# Side-chain changes in a nanobody against a bacterial tail assembly chaperone

Target, a bacterial tail assembly chaperone: MTGPVYLTIGGKERKLRYDINAAADMEELMGGKSLLYVLSNPMAAGFSAIRILLWGGLKQAEKGLTLQRVGLMMQEYMESGGSVESLAAKIGDAVRKSKIMGEETTEETVESGDLGNGQ

Starting nanobody, numbered sequentially like the target: QVQLVETGGGLVQAGGSLRLSCAASGNISSIDIMGWYRQAPGKQRELVAAILRNGKSTYADSVQGRFTISRDNAKNAVYLQMNSLTPEDTAVYFCNAKRLSGSEFFVGNGYWGQGTQVTVSS

The two are predicted to dock like this:
Amino acid sequence: MTGPVYLTIGGKERKLRYDINAAADMEELMGGKSLLYVLSNPMAAGFSAIRILLWGGLKQAEKGLTLQRVGLMMQEYMESGGSVESLAAKIGDAVRKSKIMGEETTEETVESGDLGNGQ
Amino acid sequence: QVQLVETGGGLVQAGGSLRLSCAASGNISSIDIMGWYRQAPGKQRELVAAILRNGKSTYADSVQGRFTISRDNAKNAVYLQMNSLTPEDTAVYFCNAKRLSGSEFFVGNGYWGQGTQVTVSS
């Protein structure tokens, strides 16, 4: 069963989810590059990209969320022991579960209570 | 524990074509994105093309319209058809596979092949 992804940031647990509007908004902020391009391109991997991706995933549940506020949340997260890698992991999970890049993502059924390596 | 093996590189004249293949083996059920990257001597490794399990793909601007990435999920293989080659396409081409989860999410992570040399002469 696929559930939402949650991230504790900015003082509370927040829902991280992508929809088509978020994908479009993020692509516009990234100069029209597709989400797949950004996720695949080493030259796109930086704080600007991570902030945009985090913003796009949070804004469905967080009215009026700005990139600047997300930047402050990221700062606090890292000062509290968080890492860019852990943020990226949560973003990746949420993108996959939201199916905004396609409808083929079924790996969650492999991760459910089965042995993980089950045939 | 994913192993990637590239084939299909070689020497070709400008204007020619090559088809690269990448076969994946091991624990492949966790792989979300496969792609081709290239690195010319003294240059940074760069994205060429990437593809999802569902066939959605993206290309670097420099290869758009000339290269086609495709994927055979049953064979766990990804291909790069390279047409209208120019000397600027000369590089070692690497296959990459990664998941949209964990530390493998961002670029530089995931699994890499050993690379195959493509040389385009004028």

All structures and binding outcomes described here were computational predictions, and none was measured experimentally.

## The binder's loops along the target surface

The first mutant changed Ser30 to Gly in CDR1, with Leu100 to Val and Phe105 to Trp in CDR3, and predicted affinity rose. The binder settled differently, and Gly30 gained a backbone hydrogen bond to target Arg96. Val100 lay against target Leu39, Gly92 and Val95, whereas the leucine had met Arg96. Trp105 kept the phenylalanine's contacts with target Leu39, Ala88 and Ile91, reached Ile50 and Leu53, and hydrogen-bonded to the Ala88 backbone. An indole, with its broad nonpolar face and NH donor, plausibly suited this site, although no change could be credited alone. This mutant became the parent sequence.

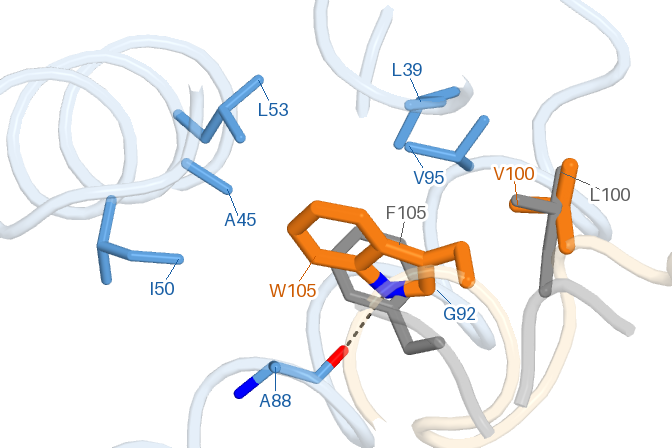
Phe105 to Trp and Leu100 to Val near target Leu39, Ile50, Leu53, Ala88 and Val95, with old side chains gray, new ones orange and target residues blue. In every panel, a dashed line is a polar contact in that particular model; the text counts only contacts that most of the models share.

In CDR2, Asn54 to Ser with Ser57 to Thr left predicted affinity essentially unchanged. Ser54 lost the asparagine's hydrogen bond to the backbone of target Met101 and its contact with Glu104, while either residue at 57 only grazed target Leu36. The hydrogen bond thus appeared dispensable, and the parent sequence was kept.

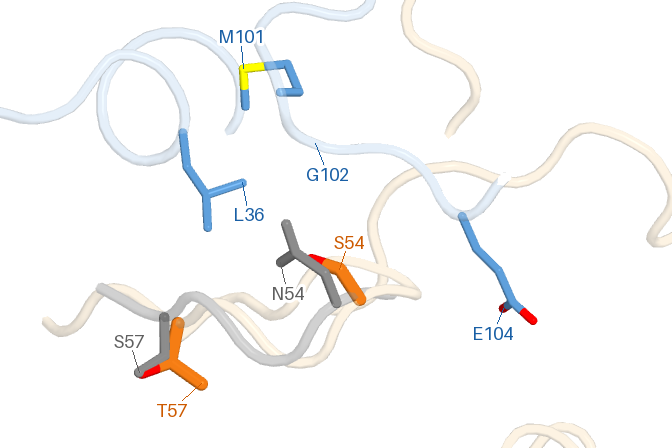
Asn54 to Ser and Ser57 to Thr, with target Leu36, Met101 and Glu104.

Combining Ile33 to Val in CDR1 with Val107 to Phe in CDR3 was predicted to weaken binding. The shorter Val33 no longer rested on target Leu36, and Phe107 merely retained the contact with target Glu85. As the binder moved, Val100 lost target Leu39 and Val95, so reduced nonpolar packing may have been responsible.

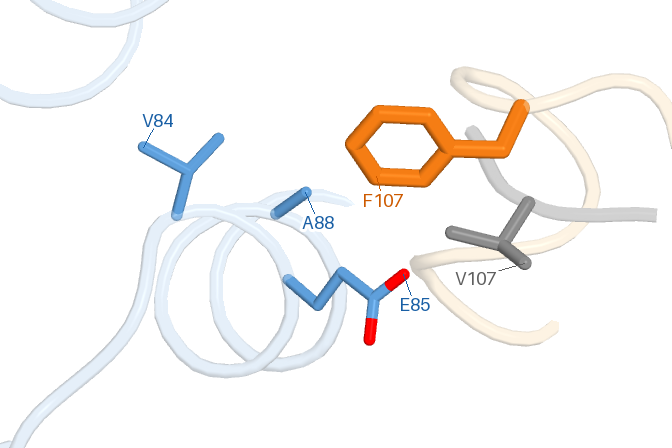
Val107 to Phe beside target Val84, Glu85 and Ala88.

## CDR3 and the target's helical face

With Thr58 to Trp in CDR2, Trp105 to Phe and Phe106 to Val, the modelled interaction became much weaker. In the parent sequence, Thr58 had lain against target Leu36 and Tyr37, and Phe106 against target Ala45, Ile50, Val84, Glu85 and Ala88. The mutant could not be placed reliably, so its contacts were unknown. Crowding at 58 and lost bulk at 105 and 106 were both possible causes.

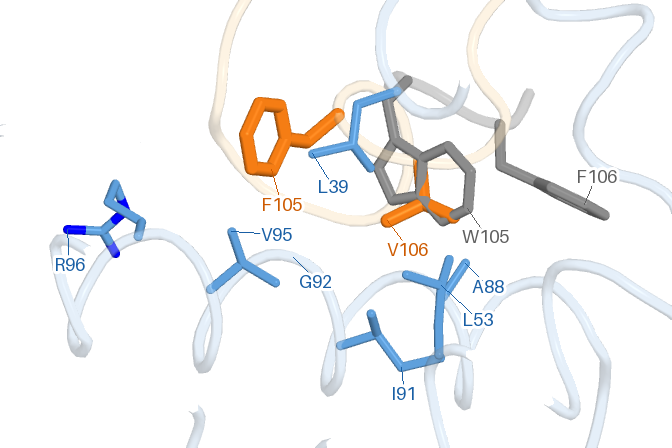
Trp105 to Phe and Phe106 to Val, with target Leu39, Leu53, Ala88 and Ile91.

Leu52 to Glu in CDR2, together with Phe106 to Gly, was predicted to impair binding severely. Glycine, lacking a side chain, kept none of the ring's contacts, and the binder repositioned. Glu52 still met target Leu36 and Met101, but brought a carboxylate to nonpolar partners. Both the vacated space and the cost of shielding a charge from water could have contributed.

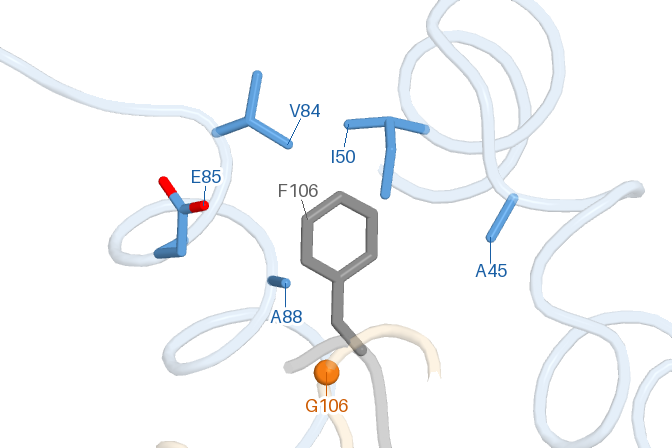
Phe106 to Gly, with target Ala45, Ile50, Val84, Glu85 and Ala88.

Predicted affinity also fell sharply when Arg99 was changed to Glu and Trp105 to Val in CDR3. Arg99 had placed a positive charge near target Arg96, but the oppositely charged Glu99 made only marginal contact and no salt bridge. Val105 touched target Ala88 and Gly92, surrendering the indole's hydrogen bond and its reach to Leu39, Ile50, Leu53 and Ile91. Any relief from repulsion was apparently outweighed by this lost packing.

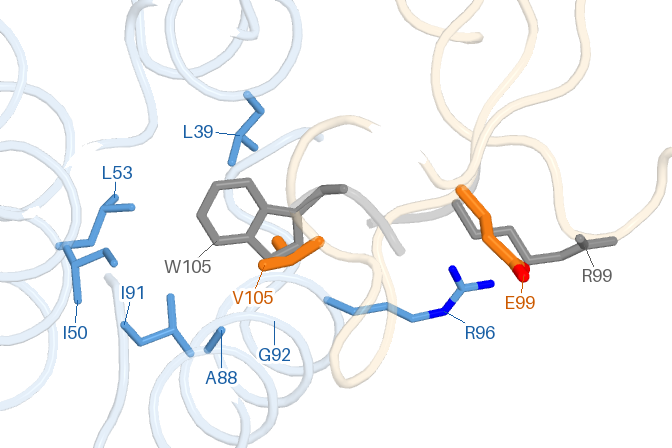
Trp105 to Val and Arg99 to Glu, with target Leu39, Ile50, Leu53, Ile91 and Arg96.

## Loop residues around target Leu39, Asp93 and Arg96

A mutant carrying Ile33 to Gly, Val100 to Ala and Ser101 to Pro was inferior by the score. Gly33 lost target Leu36, and Ala100 met target Arg96 instead of Leu39, Gly92 and Val95. Pro101 gave up the serine's contact with Arg96, and the displaced binder lost backbone hydrogen bonds from Gly30 to target Arg96 and from Gly102 to target Asp93. Smaller side chains probably thinned the interface, and proline may have constrained the loop.

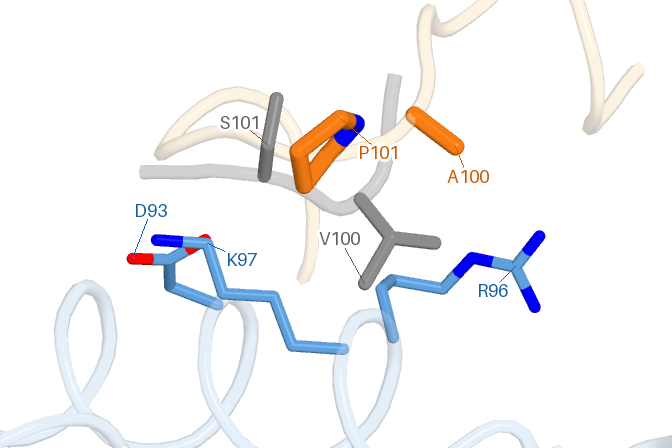
Val100 to Ala and Ser101 to Pro near target Asp93, Arg96 and Lys97, with the old binder superimposed on the new pose.

Changing Lys98 to Leu in CDR3 made no appreciable difference to predicted binding. Lysine had only brushed target Leu39 and Ser40, and leucine remained similarly peripheral to Leu39. The binder moved and Gly30 lost its hydrogen bond to target Arg96, suggesting that this bond was not essential. The change was not retained.

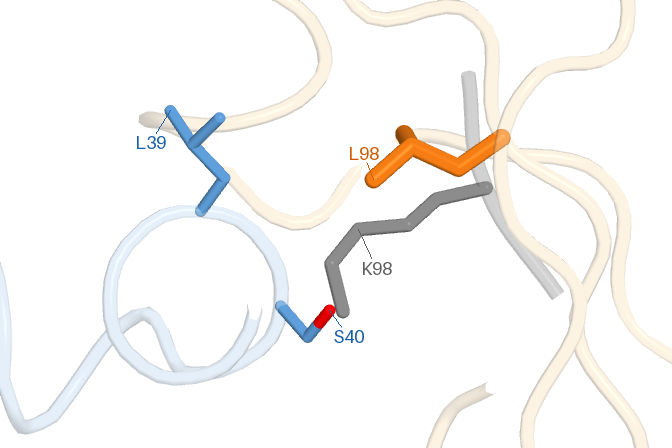
Lys98 to Leu beside target Leu39 and Ser40.

Arg53 to Asp in CDR2, Val100 to Ile and Phe106 to Met together left the modelled interaction about as strong as before. Asp53 lost the arginine's contact with target Glu104. Ile100 kept target Gly92 and Val95 and exchanged Leu39 for Arg96, while Met106 retained only target Ala45 and Ala88. Both replacements in CDR3 were hydrophobic and similar in size to the originals, which may explain the tolerance. The parent sequence again stood.

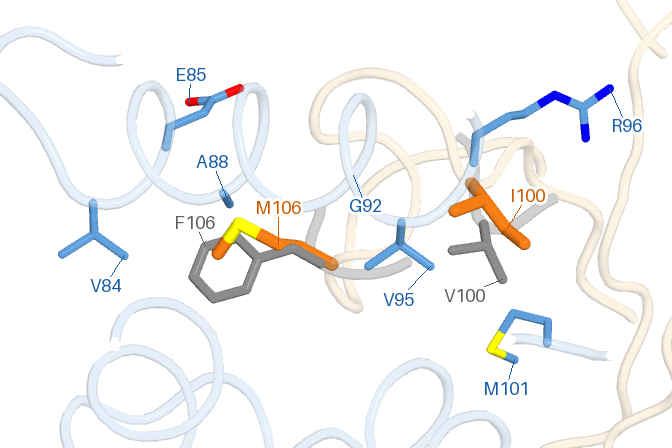
Phe106 to Met and Val100 to Ile, with target Val84, Ala88, Gly92, Val95 and Arg96.

Gly30 to Ala was likewise neutral for predicted affinity and was not adopted. The hydrogen bond to target Arg96 persisted, as was reasonable for a bond made through the binder's backbone.

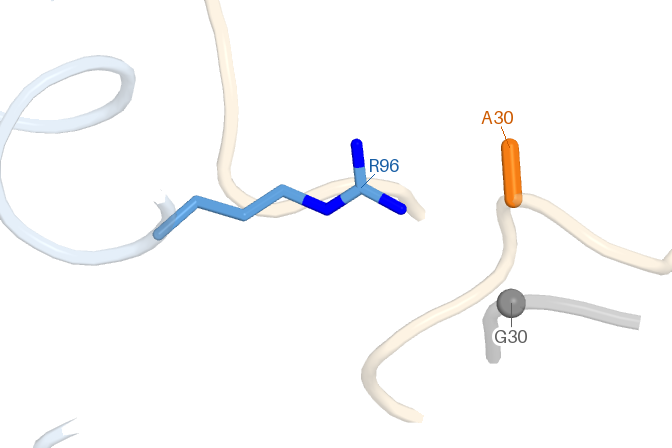
Gly30 to Ala beside target Arg96.

The combination of Asn54 to Lys, Ser101 to His and Gly102 to Leu was predicted to weaken binding greatly. Lys54 touched target Glu104 but lost the hydrogen bond to Met101. His101 left target Arg96, and Leu102 lost the glycine's backbone bond to target Asp93. The binder shifted, breaking the salt bridge between its Asp32 and target Arg96. Larger residues may have distorted this stretch of CDR3, though their effect could not be separated from that of Lys54.

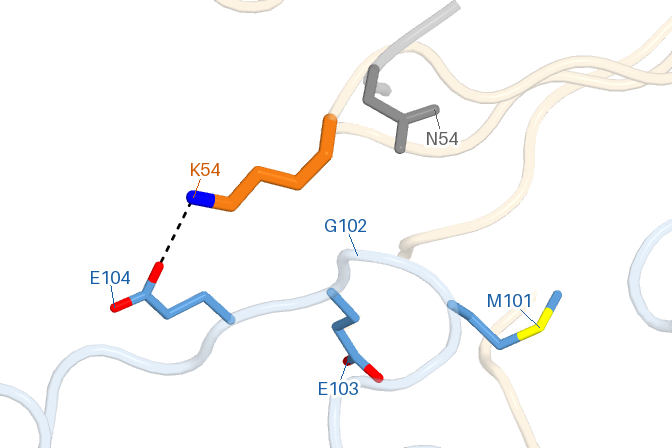
Asn54 to Lys, with target Met101, Gly102, Glu103 and Glu104.

## CDR2 and CDR3 near target Glu85 and Met101

Gly55 to Arg in CDR2, paired with Phe106 to Tyr, was predicted to improve binding, and both changes entered the parent sequence. Neither residue at 55 made a persistent target contact. Tyr106 preserved the ring's packing against target Ile50, Val84 and Ala88, while contacts with Ala45 and Glu85 dropped away in this model. No hydrogen bond appeared for its hydroxyl, and the contacts did not explain the gain.

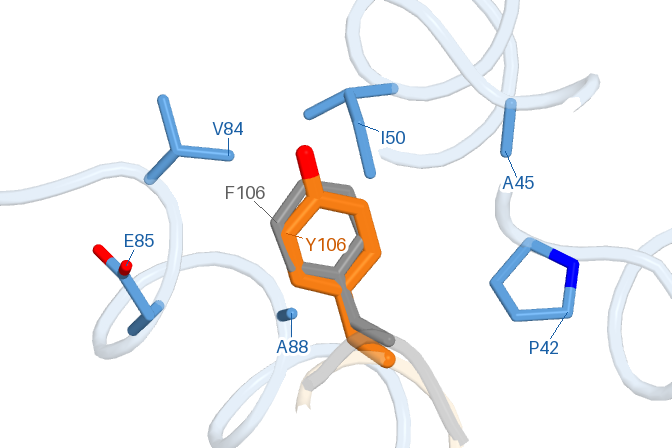
Phe106 to Tyr, with target Ala45, Ile50, Val84, Glu85 and Ala88.

When Asn54 to Lys was made alone on this new parent sequence, predicted affinity fell. The hydrogen bond to the backbone of target Met101 gave way to contacts with target Gly102 and Glu104, without a salt bridge. Since serine had lost the same bond harmlessly in an earlier mutant, lysine's length or charge was the likelier difficulty.

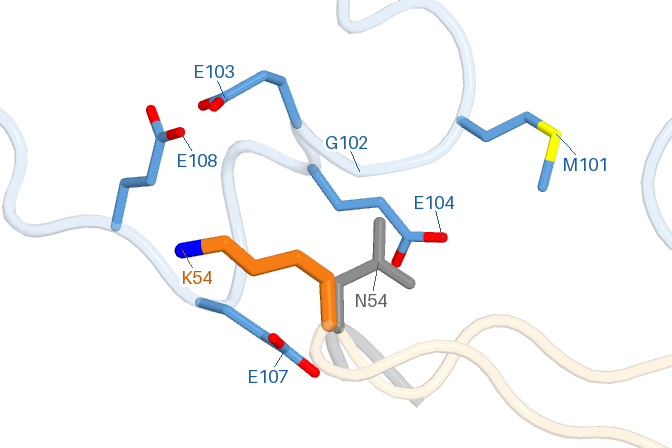
Asn54 to Lys, with target Met101, Gly102, Glu104 and Glu107.

The single change Val107 to Thr strengthened the modelled interaction and was carried forward. Threonine remained against target Glu85, and binder Ser103 gained both packing and a hydrogen bond with that glutamate. Replacing a methyl group with a hydroxyl preserved the branched shape and probably suited the acidic neighbor better than valine or phenylalanine had.

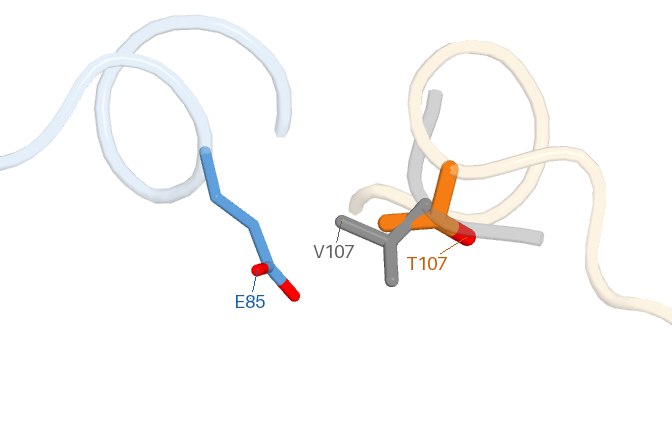
Val107 to Thr beside target Glu85.

Val100 to Trp produced a large fall in predicted affinity. Tryptophan kept the valine's contacts with target Leu39, Arg96 and Met101 but lost Gly92 and Val95. Binder Ile33 also left target Leu36, and binder Gly102 lost its bond to target Asp93. The indole was probably too large for this site and disturbed the neighboring contacts.

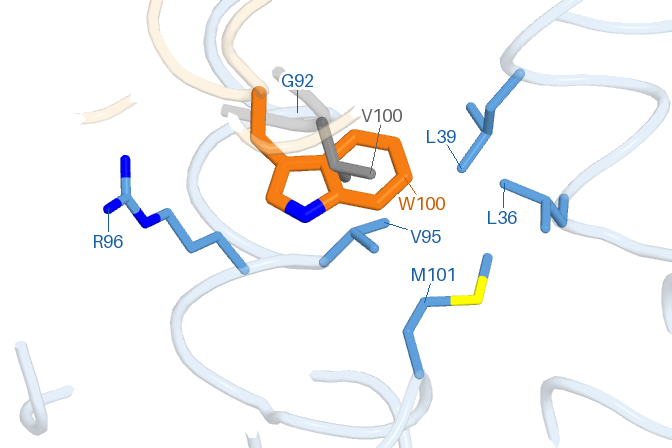
Val100 to Trp, with target Leu36, Leu39, Gly92, Val95, Arg96 and Met101.

## The interface as a whole

The best design was the Val107 to Thr mutant, which also carried Gly30, Arg55, Val100, Trp105 and Tyr106. It was far superior to the starting nanobody by the score, and its interface was predicted with confidence.

Final sequence: QVQLVETGGGLVQAGGSLRLSCAASGNISGIDIMGWYRQAPGKQRELVAAILRNRKSTYADSVQGRFTISRDNAKNAVYLQMNSLTPEDTAVYFCNAKRVSGSEWYTGNGYWGQGTQVTVSS

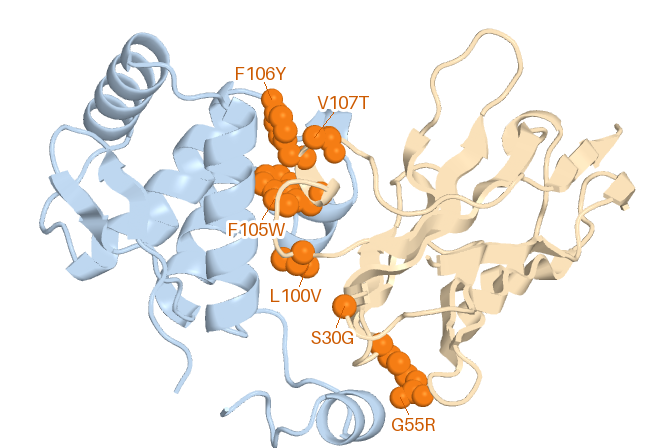
The final complex, with the target pale blue, the binder pale orange and side chains that differ from the start as orange spheres.

The predictions favored large hydrophobic side chains against the target's helices. Trp105 covered target Leu39, Ile50, Leu53, Ala88 and Ile91, and Tyr106 lay against target Ala45, Ile50, Val84, Glu85 and Ala88, where phenylalanine or methionine was also tolerated. Position 100 called for a compact branched residue, valine or isoleucine, against target Gly92 and Val95. Binder Ile33, Leu52 and Thr58 surrounded target Leu36, and every mutant altering one of them fared worse, although always alongside other changes.

Around this core, the predictions favored a small polar residue at 107 beside target Glu85, a short neutral one at 54, and retention of Ser101 and Gly102 near target Arg96 and Asp93. Salt bridges from binder Asp32 to target Arg96 and from binder Asp61 to target Lys33, and a hydrogen bond from binder Tyr37 to the backbone of target Ser40, were present but never directly tested. The clearest things to avoid were tryptophan at 100 and lysine at 54, followed, on the evidence of combined changes, by small residues at 105 or 106.